The site on the Erysipelotrichales transcriptional regulator YdeE poses a mixed chemical problem: aromatic and aliphatic side chains on its helices and strands lie beside loops rich in amides and acids. A binder has to cover the greasy surface without stranding polar groups away from water. No nanobody described here was made or assayed, and all structures and outcomes are predictions.

Target sequence: MQETIIKGKKIRTNNNDIDAIMELWKTIFPLQLKGDMYAVYYNYASNHLGDYDLLIGTTTANLKESIQLKETKYIVVPVENNDIQNINKAWQAIWNDSQLEAKRTYQTDYEKYSEDGSITIHISVQ

Starting nanobody: EVQLAESGGGLVEPGGSLRLSCAASGRLEFIAAVGWGRQAPGKQRELVATITFRGRINYVDSVKGRFTISRDNAKNTVYLQMNSLKPEDTAVYYCNAILSVSPGGSKHSWGQGTQVTVSS

Predicted starting complex, target first:
Amino acid sequence: MQETIIKGKKIRTNNNDIDAIMELWKTIFPLQLKGDMYAVYYNYASNHLGDYDLLIGTTTANLKESIQLKETKYIVVPVENNDIQNINKAWQAIWNDSQLEAKRTYQTDYEKYSEDGSITIHISVQ
Amino acid sequence: EVQLAESGGGLVEPGGSLRLSCAASGRLEFIAAVGWGRQAPGKQRELVATITFRGRINYVDSVKGRFTISRDNAKNTVYLQMNSLKPEDTAVYYCNAILSVSPGGSKHSWGQGTQVTVSS
């Protein structure tokens, strides 16, 4: 497995603090980073209901903070129509799938915004 | 947060064209997406065209091939070129900014709307 290191900007937050996540994205958009963009969720305090670290970046960004994507099995969930409006819907489907939730390891999970416009959610599993 | 002002609506015959414009108070490439929604009488508002911060364009099927979204980042303006208009396109059209997205939801800003009426 290749090691993948995402360099970016990070916060500690949770799914209820939408404003904190928005503020992080506001620091990222103006940088106009090149390559595939990653939003990486890690260091979970518990499951999807608890706190986590969020890092947003690319593999090539000249930024100090970083996270290595865990070398593990991932279930890949495509975001409907590659439309960012459907990201919450995709996460809701993940949380409501009890079989998938039972397999989740909460190591590193990530949204990938590919240069070709595709959007996928990668969920670490057993 | 981002203020949006639409223009270009009006009355047009079926088969006609209109171009909508939306001026934004901020940089459109510095938000998650910008686009156009519409609300027909008695229906829920729907987004019909968007451009993301990565430049991806999405349309709903009912407007593909007839509507074209574009943006001018230097002018902080997004456009919707509407060709081959049908009576079913009659709606209030709203400019929309998707400020960010998250697993818990997204944040939007909407303009005040401009009426488009397609009738003979």

Numbering is sequential along each chain rather than by an antibody scheme, and all mutations are in the binder.

## Design 1: CDR2

R56V+N58L ranked better than the start and became the running best. Arg56 had lain against target Asn82 and Gly117, and valine kept only Gly117. Position 58 traded a hydrogen bond to the target's Asn81 backbone for contact with Asp83, while binder His108 reached target Gln85. The lost bond appeared dispensable, though neither mutation could be credited alone.

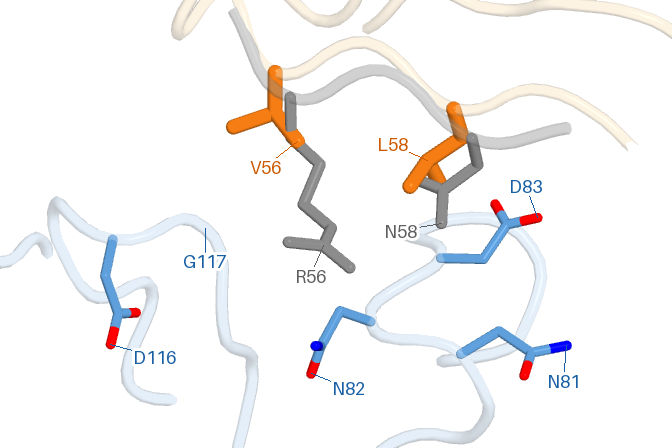
R56V+N58L near target Asn81, Asn82, Asp83 and Gly117, with old side chains gray, new ones orange and target residues blue. In every panel, a dashed line is a polar contact in that particular model; some don't hold up in repeat predictions, and the text doesn't count them.

## Design 2: CDR1 and CDR3

With I31V+G104S, predicted affinity decreased sharply. Position 31 still only grazed target Phe29. Gly104 had skirted target Asn15, Ile18, Asn88 and Trp95, whereas serine hydrogen-bonded to the Asn15 backbone. The added bond did not explain the loss; possibly the loop needed glycine's conformational freedom.

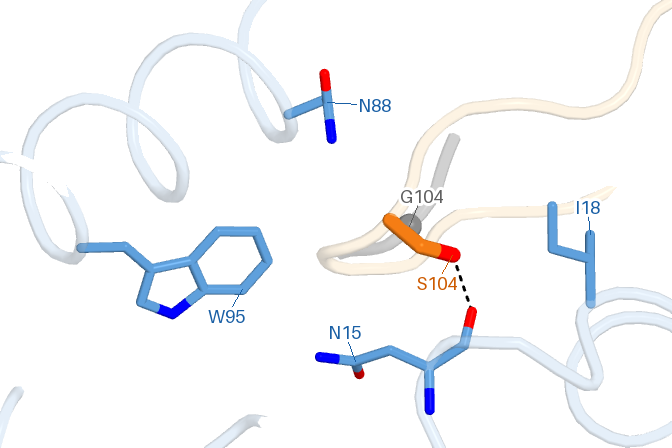
G104S beside target Asn15, Ile18, Asn88 and Trp95.

## Design 3: All three CDRs

E29S+I57K+G105L ranked worse than the running best. Positions 29 and 105 stayed at the fringe of the interface, and 57 never held a steady contact. Binder Val101 and Gly104 even gained backbone hydrogen bonds to target Trp25 and Asn88, respectively, so the contacts left the decline unexplained.

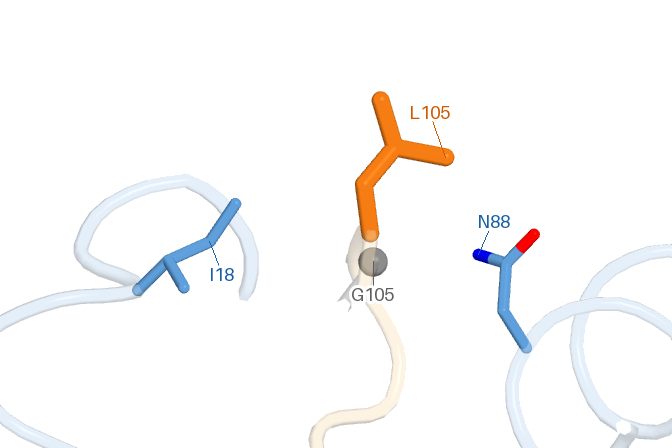
G105L with target Ile18 and Asn88.

## Design 4: CDR2

F53Y+L58E ranked far worse, and the complex could not be modelled reliably. Phe53 had nestled among target Trp25, Phe29 and Met37, with binder Leu58 against target Asp83. A hydroxyl in that nonpolar patch or a carboxylate beside the aspartate could have been costly.

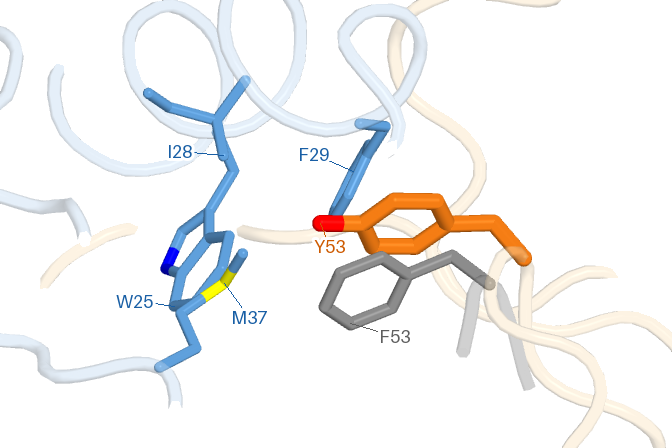
F53Y laid onto the earlier design's pose, near target Trp25, Phe29 and Met37.

## Design 5: CDR2 and CDR3

L58R+S100P+G105M made the modelled interaction much weaker. Arg58 exchanged target Asp83 for hydrogen bonds to the Asn81 and Gly117 backbones, and binder Met105 remained peripheral. Position 100 moved from target Met22 to Trp25 and Phe29, while binder Val101 lost target Ile84 and Ile87. Proline's rigid backbone may have pulled CDR3 out of register.

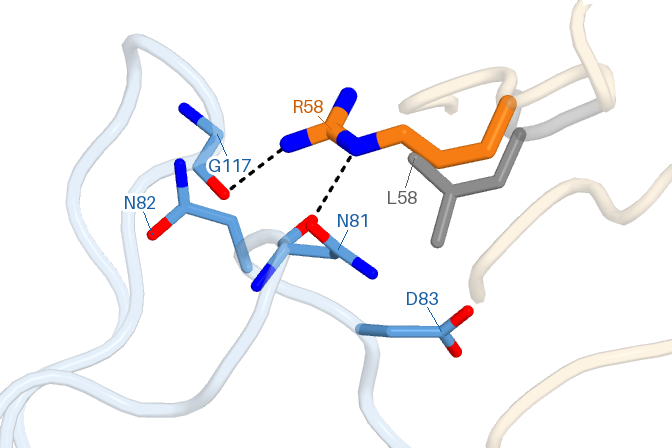
L58R near target Asn81, Asp83 and Gly117.

## Design 6: CDR1

After A32V+A33L, predicted affinity decreased steeply. Val32 kept target Phe29 and added Ile84, which binder Leu33 also pressed against where alanine had only brushed it. The extra contact may have been crowding, with too little room for both branched side chains.

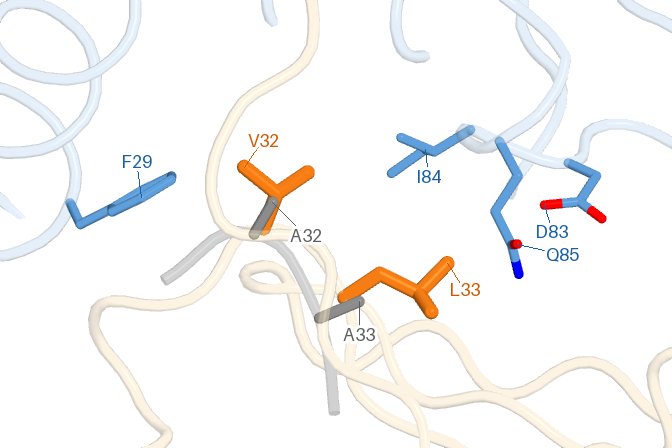
A32V+A33L with target Phe29 and Ile84.

## Design 7: CDR1 and CDR3

A32Y+P103L ranked far worse and gave no trustworthy binding geometry. Ala32 had rested on target Phe29. Binder Pro103 had sat against target Tyr41, Trp91 and Trp95, its backbone hydrogen-bonded to Asn88. Proline's compact ring suits aromatic faces, so leucine may have spoiled that fit, although tyrosine's bulk at 32 was equally suspect.

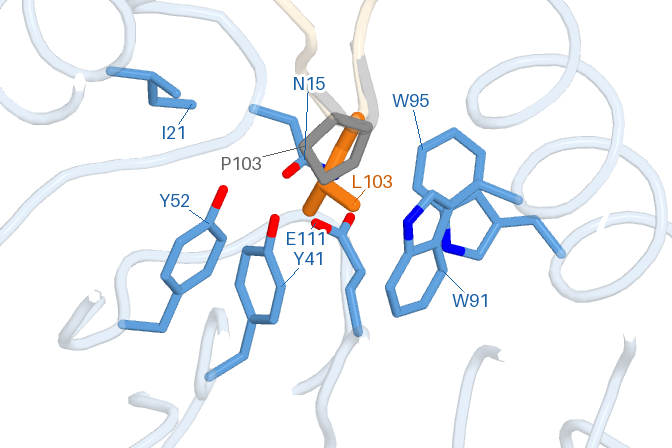
P103L among target Tyr41, Trp91 and Trp95.

## Design 8: CDR3

With P103N+G105Y+K107Q, the modelled interaction got far weaker. Asn103 hydrogen-bonded to target Asn15 and Trp91 but lost Tyr41, and binder Tyr105 reached target Ile18 and Met22. Position 107 gave up target Ile18 and a salt bridge with Asp19, gaining a hydrogen bond to Lys26. The new bonds perhaps failed to repay the lost charge pair and the cost of desolvating an amide among aromatics.

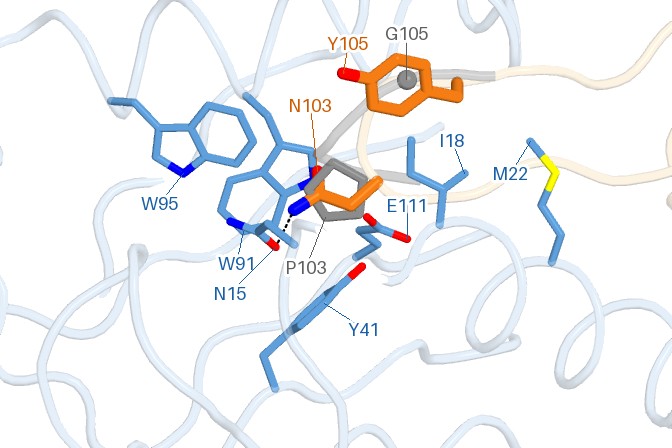
P103N+G105Y near target Asn15, Ile18, Met22, Trp91 and Trp95.

## Design 9: CDR1 and CDR2

I31H+T52S increased predicted affinity, and both mutations were carried forward. His31 grazed target Phe29 as isoleucine had, while binder Ser52 lost threonine's faint contact with target Ile84. The benefit may have been indirect: binder Phe53 shifted from target Trp25 and Met37 to Tyr113, and Trp25 instead met binder Ser100 and hydrogen-bonded to the Val101 backbone. Similar shifts had accompanied the loss in design 2, however, so they were not a full explanation.

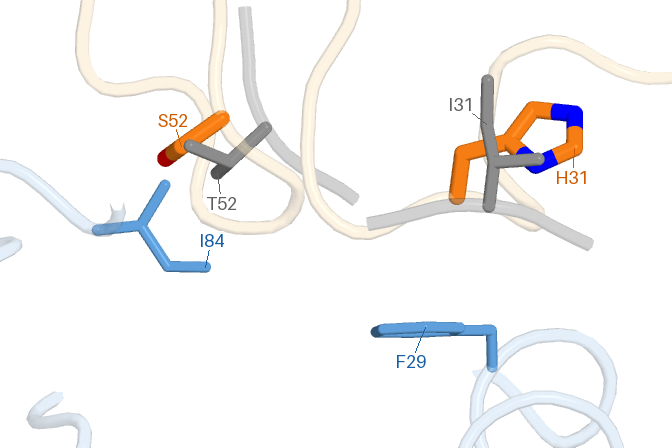
I31H+T52S beside target Phe29 and Ile84.

## Design 10: CDR2 and CDR3

R54L+L99F ranked worse than the new running best. Arg54 had hydrogen-bonded to the target backbone at Gly35 and Tyr113; leucine offered only packing against Tyr113, Gly117 and Ile119. Position 99 touched target Met22 either way, making the lost bonds the likelier cause.

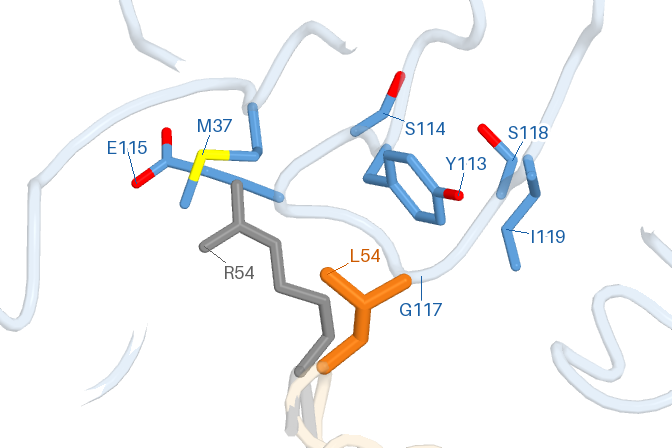
R54L with target Tyr113, Gly117 and Ile119.

## Design 11: CDR1 and CDR3

A32G+V101E ranked far worse, leaving the binder's placement uncertain. Glycine removed the methyl group that had met target Phe29. Glutamate introduced a charge where valine had fitted against target Ile84 and Ile87, probably an expensive place to bury one.

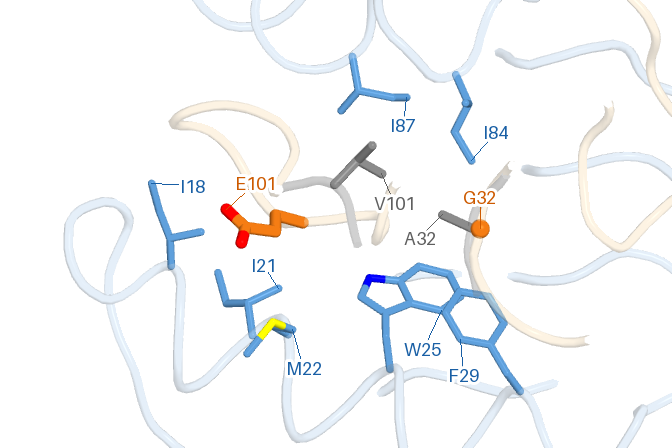
A32G+V101E laid onto the earlier design's pose, near target Trp25, Phe29, Ile84 and Ile87.

## Design 12: CDR1 and CDR3

E29S+V101L weakened the modelled interaction. Position 29 remained marginal. Leu101 kept valine's contacts and spread onto target Trp25, Phe29 and Tyr113, but binder Ser100 lost its own contact with that tryptophan. Leucine may have crowded its neighbour, though E29S, also present in design 3, could have contributed.

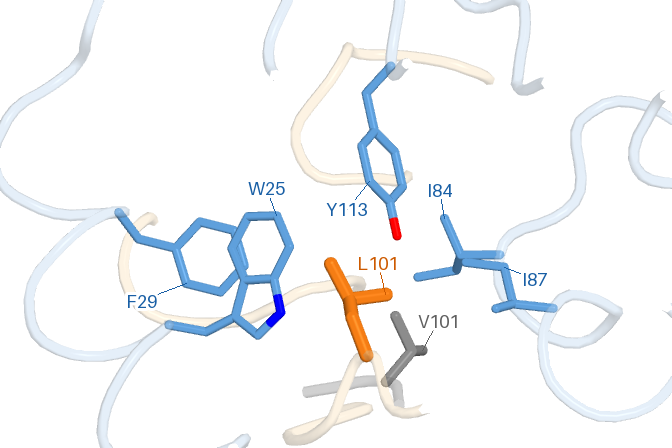
V101L among target Trp25, Phe29, Ile84, Ile87 and Tyr113.

## Design 13: CDR1 and CDR2

A33Y+R54Y brought a large decrease in predicted affinity. Tyr33 met target Ile84, as alanine already had. Binder Tyr54 leaned on target Gly117 without replacing arginine's hydrogen bonds. Bulk at 33 and lost bonds at 54 had each accompanied an earlier decline, and both may have mattered here.

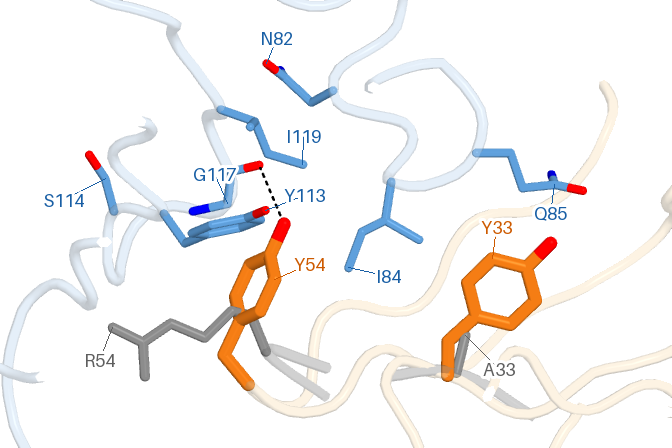
A33Y+R54Y near target Ile84, Tyr113 and Gly117.

## Design 14: CDR1 and CDR2

With F30D+R54K+L58N, the modelled interaction got stronger, and this design became the running best. Lys54 kept the hydrogen bond to the target's Gly35 backbone, lay along Tyr113 and added a salt bridge with Glu115. Binder Asp30 retained target Pro30 but released Phe29. The restored binder Asn58 stayed against target Asp83, and binder Val56 gained target Asn82. The new charge pair was a plausible contributor, but was not tested alone.

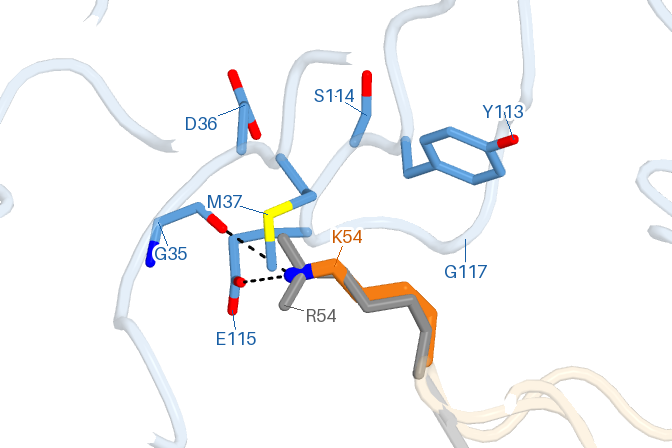
R54K with target Gly35, Tyr113 and Glu115.

## Design 15: CDR1 and CDR2

H31M+N58L ranked far worse. Position 31 still skimmed target Phe29 and position 58 still met target Asp83, while binder Val56 lost target Asn82. So small a change hardly explained the drop. N58L had been part of an improvement in design 1, suggesting that Met31 or the altered surroundings mattered.

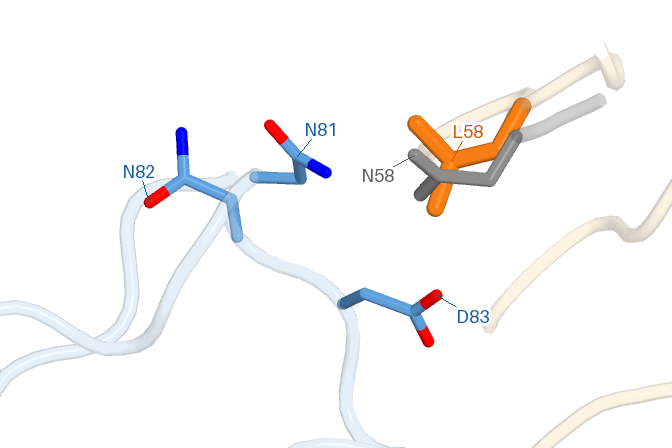
N58L beside target Asn81, Asn82 and Asp83.

## Design 16: CDR2 and CDR3

T50A+F53M+I98M left predicted affinity about the same and was not kept. Position 50 stayed peripheral, and Met98 covered target Ile84 and Gln85 as isoleucine had. Binder Met53 retained target Phe29 and Tyr113 and swapped Met37 for Trp25 and Ile84, while binder Ala32 and Ala33 lost their packing. Nonpolar gains and losses may have cancelled.

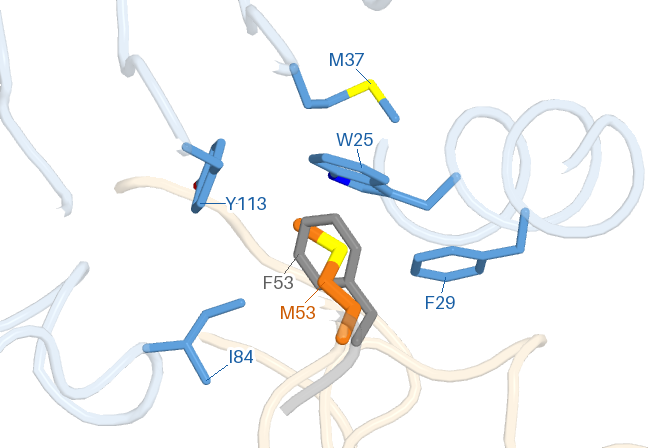
F53M among target Trp25, Phe29, Met37, Ile84 and Tyr113.

## What the predictions favor

Design 14 was the best overall and ranked far better than the start, with a confidently predicted interface. It carried F30D+I31H+T52S+R54K+R56V, position 58 having returned to asparagine.

Final nanobody: EVQLAESGGGLVEPGGSLRLSCAASGRLEDHAAVGWGRQAPGKQRELVATISFKGVINYVDSVKGRFTISRDNAKNTVYLQMNSLKPEDTAVYYCNAILSVSPGGSKHSWGQGTQVTVSS

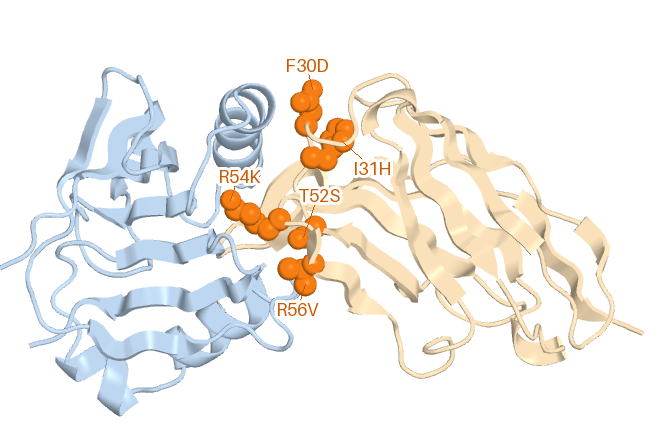
The final complex, with the target pale blue, the binder pale orange and side chains that differ from the start as orange spheres.

The predictions favored a compact nonpolar centre in CDR3: Val101 against target Ile84 and Ile87, and binder Pro103 against target Tyr41, Trp91 and Trp95, followed by glycine at 104. Around it, they favored small alanines at binder positions 32 and 33 and hydrophobic side chains at 53 and 98, where methionines were tolerated. Long cationic side chains suited the polar edges, with binder Lys54 reaching the target's Gly35 backbone and Glu115, and binder Lys107 pairing with target Asp19.

Because every design combined mutations, these preferences remain inferences. The predictions argued against bulk at 32 and 33, polar or charged groups at 53, 101 and 103, proline at 100, and loss of the positive charge at 54 or 107. They favored a close fit with complementary charges around it over simply adding contact.